Researcher: The target is a SAM domain-containing protein from Bilateria: MSVSLSLPVHQWGTEEVGAWLDFLCLSEYKDIFIGHDVRGAELIHLERRDLKDLGVTKVGHIKRILQGIREINRNSSASEA

The starting binder is an antibody Fv: VH: EVQLVESGGGLVQPGGSLRLSCAASGFTGSIVKDHWVRQAPGKGLEWVASIMDEFDITSYADSVKGRFTISADTSKNTAYLQMNSLRAEDTAVYYCARQKGFPLPYWGQGTLVTVSS VL: DIQMTQSPSSLSASVGDRVTITCRASQSTSLNLAWYQQKPGKAPKLLIYSVSNLASGVPSRFSGSRSGTDFTLTISSLQPEDFATYYCQQHSSDRLTFGQGTKVEIK

Modelled complex:
């Protein structure tokens, strides 16, 4: 039995972004992402500099977020195929 | 479609060891969390361990820490639970579950581990 | 750890009844709260994810809601196939926790 995925990423609000951070074991950044109104539309375009401006300074965490963003984008392309 | 199949359960004496496998198929992408969840006879669900192999992150329930080791082989799309120093209270059906993003929709059928003299 | 306190632990109901099961989280889970159905001898089946979204193939008589850290699973009109045990589960941290379960039995 297949399970329907949640909202398309461009429809994510700050709570969905927060839940995505939980998935990545990065719950410590939820408050700052929410406070800066990072929604799905913004999330998918974040770059290293943006993450540093948000206070994500640990290189390992930056890479994890960027890899997660790439996975979101890859899955969007795969679902279209 | 997506399937998870557990194997490796059986009867073992206290103090013994077993290795459980969870073979996944039908999945694409690389960022997933694999979980082991157990259920003792007549009891509820108890989380055991999780792995996000892409980032080498593991976590364990206190009841199994130091005795159980979760691992994954991404090339075989398989997660493992190495169980050492087994006790009678570890007797349970062991399910694997896989998470991609928000939900934990994918569960295997379970494999029974019985720890008994 | 986020503790999930589920109530009731069991209930008896008739076909057609409205059934309500609750979970209280010891701290915020955000949207990472799910509900599962389990029948004897079977693996848990996802019913509700992200608090209120129905999983694929789940009948519309099931619904989920939240008020703060209190979460509710509702079955609007109980059917014979709904007699099972239900679990809430949070995954807002790297240490998952389940409620203790609610067994729904036929009266």
């Amino acid at each position: 039995m297949s399970v329907s995925l949640s909202l398309p990423v461009h429809q994510w609000g700050t709570e969905e972004v927060g839940a995505w951070l939980d998935f990545l074991c990065l719950s410590e950044y939820k408050d700052i992402f929410i406070g800066h109104d990072v929604r799905g539309a913004e999330l998918i375009h974040l770059e290293r500099r943006d993450l540093k401006d948000l206070g994500v300074t640990k290189v390992g965490h930056i890479k994890r977020i960027l890899q997660g963003i790439r996975e979101i984008n890859r899955n969007s392309s795969a679902s279209e195929a | 479609e997506v399937q998870l199949v557990e194997s490796g359960g059986g009867l073992v004496q206290p103090g013994g060891s077993l290795r459980l496998s969870c073979a996944a198929s039908g999945f694409t992408g690389s960022i997933v969390k694999d979980h082991w969840v157990r259920q003792a006879p007549g009891k509820g669900l108890e989380w055991v361990a999780s792995i996000m192999d892409e980032f080498d992150i593991t976590s364990y329930a206190d009841s199994v820490k130091g005795r159980f080791t979760i691992s994954a082989d991404t090339s075989k799309n398989t997660a493992y639970l190495q169980m050492n120093s087994l006790r009678a209270e570890d007797t349970a059906v062991y399910y694997c579950a896989r998470q991609k993003g928000f939900p934990l929709p994918y569960w295997g059928q379970g494999t029974l581990v019985t720890v008994s003299s | 750890d986020i503790q999930m306190t589920q109530s009731p632990s069991s209930l008896s109901a008739s076909v057609g009844d409205r059934v309500t099961i609750t979970c209280r989280a010891s701290q915020s889970t955000s949207l990472n709260l799910a509900w599962y159905q389990q029948k004897p001898g079977k693996a848990p089946k996802l019913l509700i994810y992200s608090v209120s979204n129905l999983a694929s193939g789940v009948p519309s008589r099931f619904s989920g809601s939240r008020s703060g850290t209190d979460f509710t699973l509702t079955i609007s009109s109980l059917q014979p196939e709904d007699f099972a045990t239900y679990y809430c589960q949070q995954h807002s941290s790297d240490r998952l926790t389940f409620g203790q379960g609610t067994k729904v039995e036929i009266k």

Where do they meet?

Modeller: The structures and binding effects here all come from computation, not measurement. Numbering is sequential along each chain; binder residues carry VH or VL, and unlabelled residues are the target's.

The site is largely helical. VH Ile31, Lys33, Met52 and Gln99 surround the target's Phe23, while VH Phe102 lies against Trp12, Glu16, Ala19 and Trp20. VL Asn32 hydrogen-bonds to Asp22, VL Arg66 forms a salt bridge with Glu15, and VL Tyr49 and VL Ser56 meet the target's N-terminal loop. This design is our first baseline.

Researcher: The first round combines VH G101V, VL H91N and VL D94P. The original residues only graze Phe23, Asp22 and Cys25, respectively. What happens?

Modeller: The set is predicted to be neutral, so the baseline stays. VH Val101 reaches Trp12 and Trp20, but the pose shifts, VH Phe102 leaves Trp20 and VL Ser30 loses its hydrogen bond to Asp22. Gains and losses may cancel.

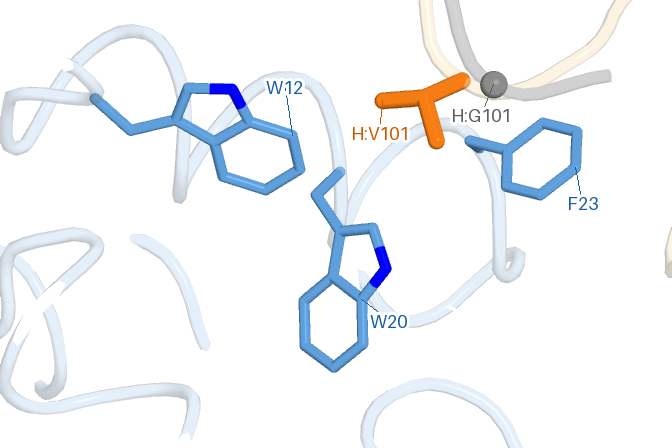
VH G101V is shown with the old side chain in gray, the new in orange, and target Trp12, Trp20 and Phe23 in blue. Only one of the repeated predictions is pictured each time, with dashes for its possible hydrogen bonds; the description keeps to bonds found in a majority of the models.

Researcher: What about VH Q99Y, VH F102Q and VL S30N? These alter a Phe23 contact, the ring against the tryptophans, and a hydrogen bond to Asp22.

Modeller: That variant ranks worse. In a shifted pose, VH Gln102 lies against Ser6, and the other new residues make only glancing contact. A polar amide probably replaces phenylalanine poorly on this hydrophobic patch, though its effect is not isolated.

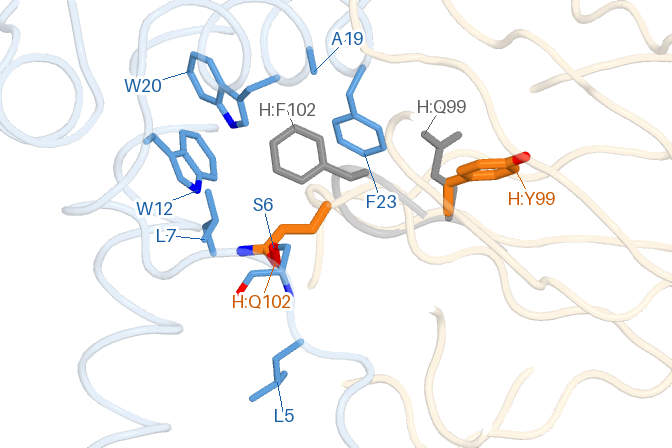
VH F102Q and Q99Y appear with target residues including Ser6, Trp12, Trp20 and Phe23.

Researcher: And VH I57S, VL L31V and VL S56T? The old side chains rest on Cys25, on Glu15 and Glu16, and on Val3.

Modeller: They are predicted to impair binding severely. No reliable pose emerges, so contacts cannot explain it, although trimming two hydrophobic side chains could remove useful packing.

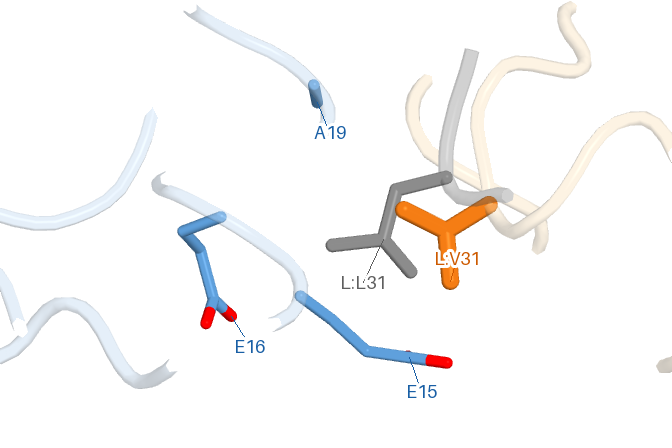
VL L31V is overlaid on the baseline pose beside target Glu15, Glu16 and Ala19.

Researcher: Suppose VL S56T, at the Val3 contact, comes with VH S30D and VL D94N, where the current residues brush Glu71 and Cys25?

Modeller: This ranks far worse, and the binder cannot be placed with confidence. An aspartate near Glu71 might be repelled. VL S56T is shared with the previous round, which makes it suspect, but it never appears alone.

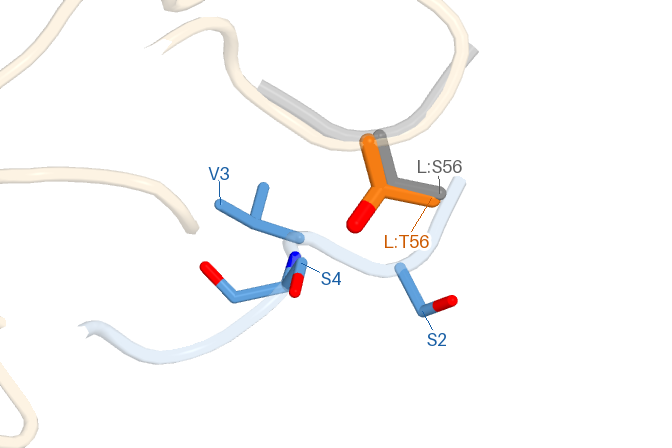
VL S56T is overlaid on the baseline pose near target Ser2, Val3 and Ser4.

Researcher: Next come VH G29S, G101I and P105A. The glycines skim Glu71 and Phe23, and the proline has no stable partner.

Modeller: The ranking hardly moves. VH Ile101 covers Trp12, Trp20 and Phe23, but VH Phe102 gives up Trp20, and VL hydrogen bonds to Asp22 and the Ala19 backbone disappear. That looks like an even trade.

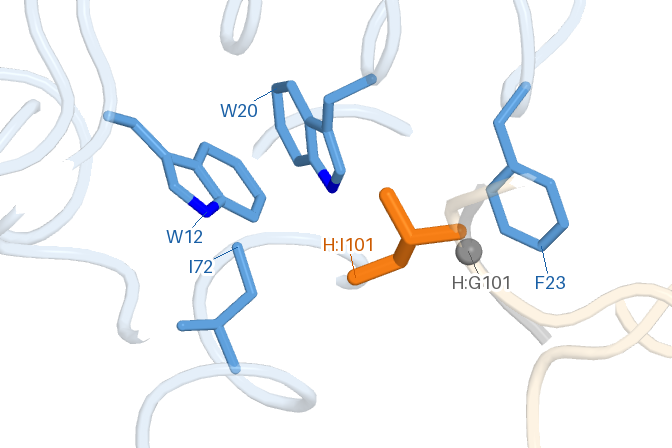
VH G101I is drawn among target Trp12, Trp20, Phe23 and Ile72.

Researcher: How do VH K100V, VH G101V and VL L31I fare? The lysine lightly touches Phe23 and Asn75, the glycine grazes Phe23, and the leucine rests on Glu15 and Glu16.

Modeller: Together they are predicted to be beneficial and become the baseline. VH Val100 brushes Val3 and Phe23, VH Val101 meets Trp20, and VL Ile31 adds Ala19. The VH Ser30 backbone also bonds to Glu71. Branched hydrophobic side chains plausibly suit these nonpolar surfaces, but the previous round's losses recur, and no single mutation can take the credit.

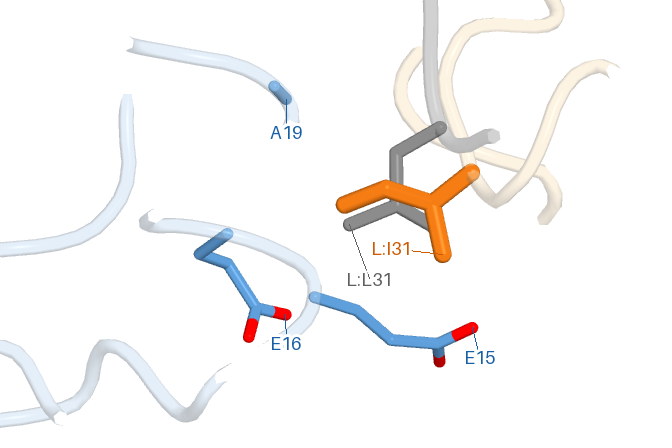
VL L31I is shown beside target Glu15, Glu16 and Ala19.

Researcher: Now take VH S30N, VH Q99I and VL N53L. The serine has that backbone bond, the glutamine contacts Phe23, and the asparagine just reaches Leu7.

Modeller: The combination is predicted to be deleterious. Both VH positions keep their contacts, but VL Leu53 finds no partner, VL Asn32 loses its bond to Asp22, and VL Tyr49 stops packing against Ser6. These indirect losses may be the cost.

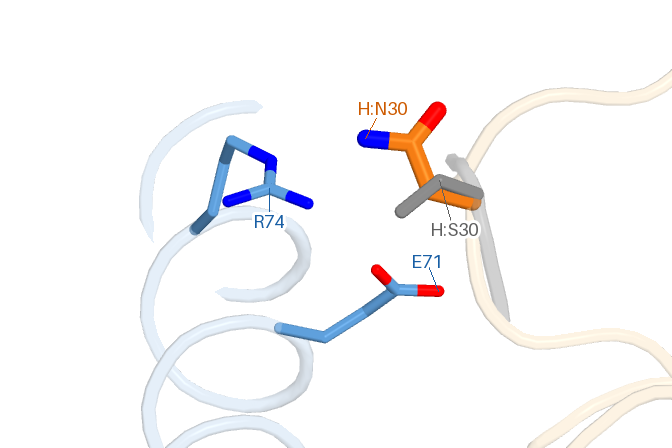
VH S30N appears with target Glu71 and Arg74.

Researcher: What does VH M52L do alone? In this baseline, the methionine lies against Phe23.

Modeller: It is predicted to improve binding and is carried forward. VH Leu52 settles against Leu24 and Cys25. Elsewhere, VH Lys33 gains a hydrogen bond to the Asp22 backbone, VH Ser30 adds one to Glu71, and VH Phe102 reaches Leu7. Leucine is branched and less flexible than methionine, so it may seat the neighbouring loops better.

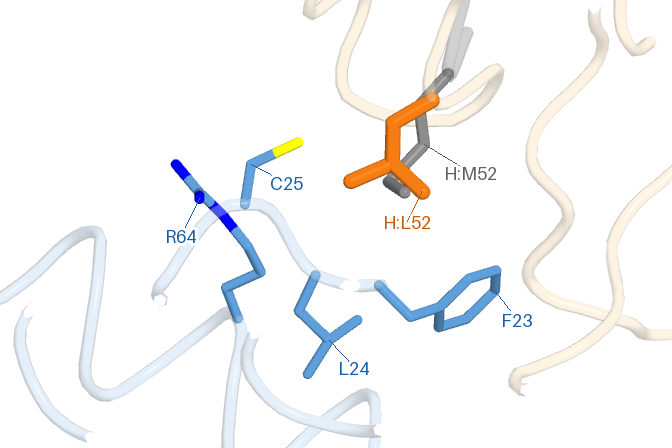
VH M52L is drawn with target Phe23, Leu24, Cys25 and Arg64.

Researcher: And VL L54A, where the leucine scarcely reaches Ser6?

Modeller: It ranks about level and is not kept. The alanine makes no lasting contact, suggesting that this side chain contributes little to the interface.

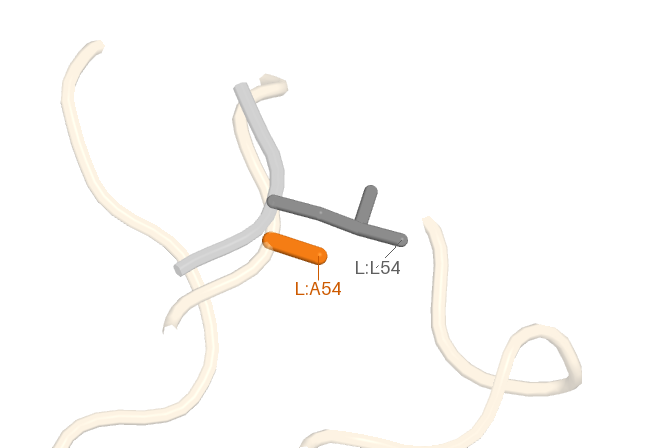
VL L54A is shown with no target residue close enough to draw.

Researcher: Consider VH S30F, V101I and Y106R. The serine bonds to Glu71, the valine now touches Trp12, Trp20 and Phe23, and the tyrosine has no regular partner.

Modeller: The predicted effect is neutral. VH Phe30 trades hydrogen bonds for packing against Val3 and Glu71, VH Ile101 adds Leu5, and VH Arg106 stays unengaged. VH Phe102 loses Leu7, so the added bulk may merely redistribute contact.

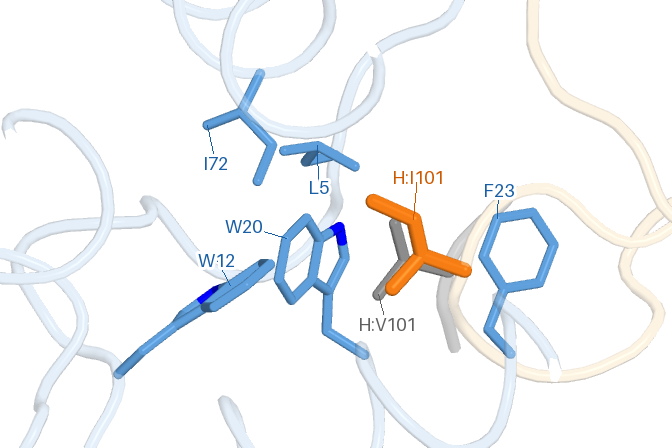
VH V101I appears among target Leu5, Trp12, Trp20 and Phe23.

Researcher: VL N32Q lengthens the amide that touches Ala19 and bonds to Asp22. Does that matter?

Modeller: The ranking is essentially unchanged. Glutamine preserves both interactions, so the position seems to accept either length.

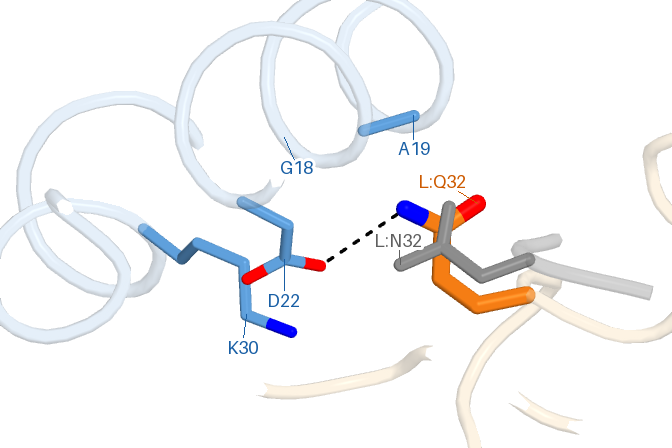
VL N32Q is shown near target Gly18, Ala19, Asp22 and Lys30.

Researcher: What of VH G29F, VH P103A and VL S92R? The glycine grazes Glu71, the proline has no consistent contact, and the serine skims Asp22, Ser27 and Lys30.

Modeller: This set ranks better and becomes the baseline. VH Phe29 lies against Val3, VH Ala103 brushes Leu5, and VL Ser56 gains packing and a backbone-to-backbone hydrogen bond with Ser4. A better hold on the N-terminal loop may outweigh placing VL Arg92 near the like-charged Lys30, though the contributions cannot be separated.

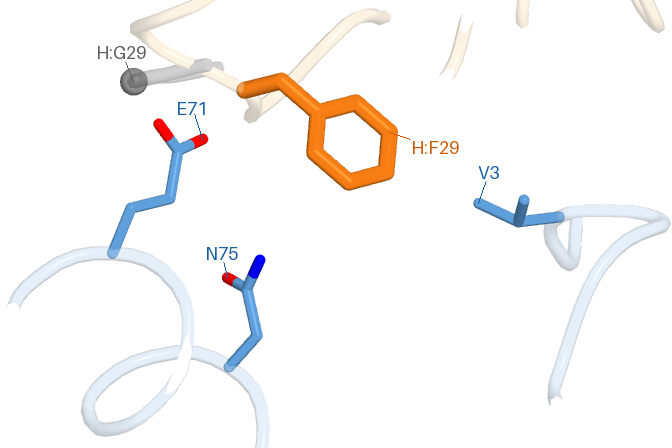
VH G29F appears with target Val3, Glu71 and Asn75, with the old binder overlaid on the new pose.

Researcher: Then VH L52M, VL N53S and VL A55Q? The leucine contacts Leu24 and Cys25, the asparagine is unengaged, and the alanine just touches Ser4.

Modeller: Binding is predicted to be impaired. VH Met52 keeps leucine's partners, VL Ser53 stays free, and VL Gln55 grazes Val3 and Leu5, while VL Ser56 loses its hold on Ser4. That loss and the reversal of a favorable mutation could both contribute.

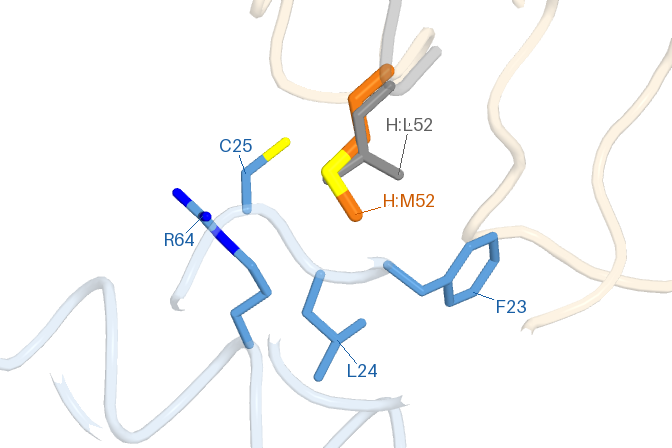
VH L52M is drawn beside target Phe23, Leu24, Cys25 and Arg64.

Researcher: How about VH P105F, VL I31F and VL Y49L? The proline now rests on Leu5 and the isoleucine on Glu15 and Glu16. The tyrosine touches Leu5 and bonds to the Ser6 and Leu7 backbone.

Modeller: They are predicted to be neutral overall. VH Phe105 meets Val3, VL Phe31 keeps Glu15, and VL Leu49 lies against Ser6. Hydrogen bonds to the loop and Asp22 vanish, perhaps offset by VH Val101 reaching Trp12 and VL Asn53 reaching Leu7.

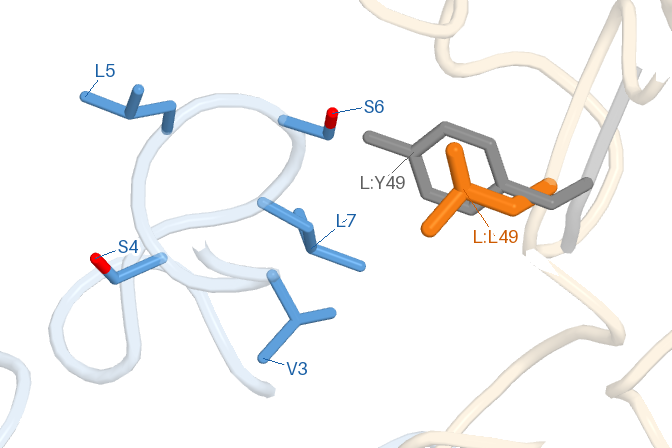
VL Y49L is shown along target residues Val3 to Leu7.

Researcher: Another round has VH K33D, VH L52I and VL Y49F. The lysine touches Phe23 and bonds to the Asp22 and Phe23 backbone; the leucine and tyrosine have the contacts just described.

Modeller: This is predicted to be strongly deleterious, with no dependable pose to inspect. Aspartate cannot donate lysine's hydrogen bonds and may repel Asp22. The altered branching at VH position 52 and the missing tyrosine hydroxyl could also matter.

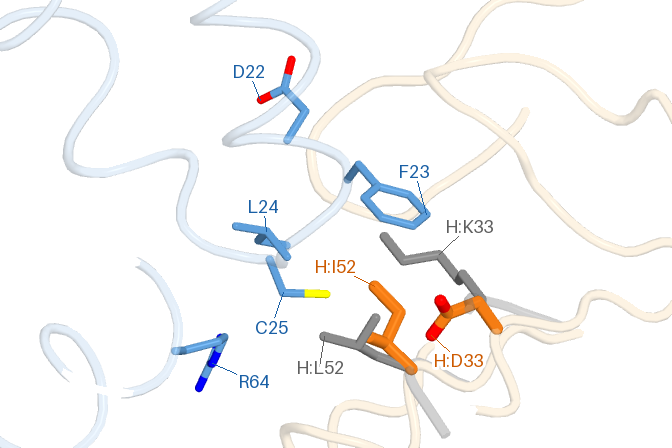
VH K33D and L52I are overlaid on the baseline pose near target Asp22, Phe23, Leu24 and Cys25.

Researcher: What follows from VH F29L, VH A103V and VL R92H? The current residues lie against Val3, brush Leu5 and sit near Lys30, respectively.

Modeller: The variant ranks worse. VH Leu29 leaves Val3 and only skims Glu71 and Asn75, while the other two have no steady partners. VL Asn32 also loses Ala19 and Asp22. Any relief of charge repulsion apparently fails to cover these losses.

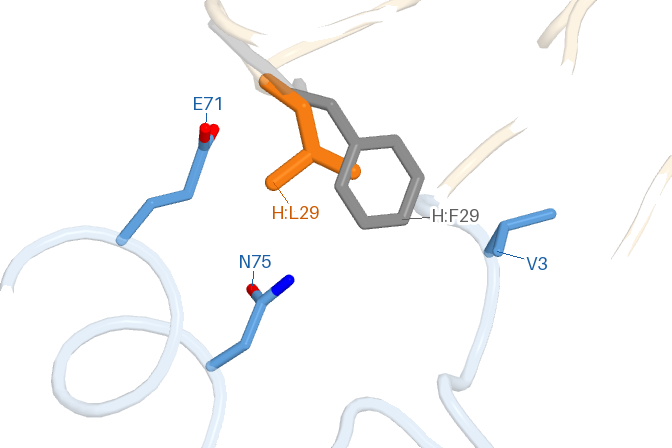
VH F29L appears with target Val3, Glu71 and Asn75.

Researcher: And VH V101I, VL H91S and VL D94P? The valine contacts Trp20 and Phe23, the histidine grazes Asp22, and the aspartate is unengaged.

Modeller: They rank alongside the baseline, which stays. VH Ile101 adds Trp12, and the VL positions remain peripheral. Valine seems to fill this patch adequately already.

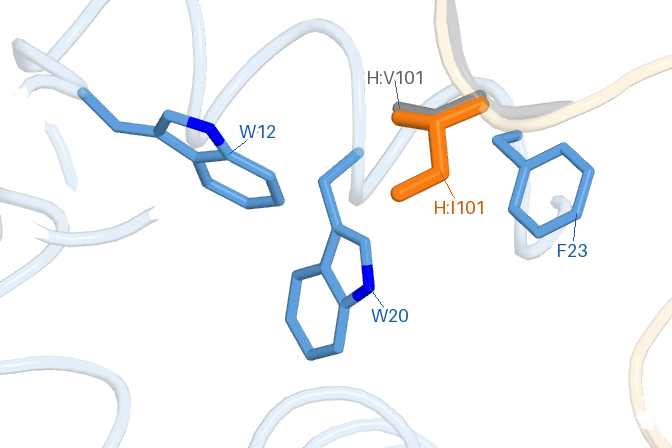
VH V101I is drawn against target Trp12, Trp20 and Phe23.

Researcher: Which design is best overall?

Modeller: It carries VH G29F, M52L, K100V, G101V and P103A with VL L31I and S92R. It ranks far better than the start, with a confidently predicted interface: VH: EVQLVESGGGLVQPGGSLRLSCAASGFTFSIVKDHWVRQAPGKGLEWVASILDEFDITSYADSVKGRFTISADTSKNTAYLQMNSLRAEDTAVYYCARQVVFALPYWGQGTLVTVSS VL: DIQMTQSPSSLSASVGDRVTITCRASQSTSINLAWYQQKPGKAPKLLIYSVSNLASGVPSRFSGSRSGTDFTLTISSLQPEDFATYYCQQHRSDRLTFGQGTKVEIK

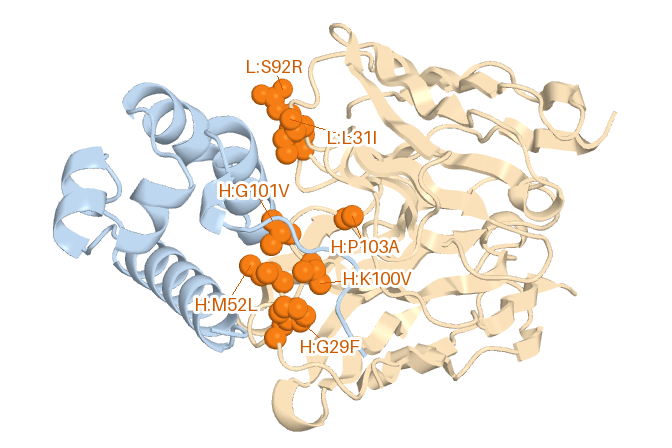
The final complex shows the target in pale blue, the binder in pale orange, and side chains that differ from the start as orange spheres.

Researcher: So what does this target want from a binder?

Modeller: The predictions favor a hydrophobic centre, with VH Ile31, Val101 and Phe102 covering the target's Phe23, Trp20 and Trp12. VH Leu52, the only gain traced to a single mutation, joins VH Ile57 at Cys25. They also favor holding the N-terminal loop through nonpolar VH Phe29 and VH Val100, with VL Tyr49 and VL Ser56 bonding to its backbone.

Around the acidic residues, the preferred design offers hydrogen-bond donors and positive charge: VH Lys33 and an amide at VL position 32 for Asp22, VH Ser30 for Glu71, and VL Arg66 for Glu15.

The cautions come from combined mutations and are less certain. The predictions disfavor acids at VH positions 30 and 33, a polar replacement for VH Phe102, leucine in place of VH Phe29, and threonine at VL position 56. Growing beyond valine at VH position 101 brings no evident predicted benefit.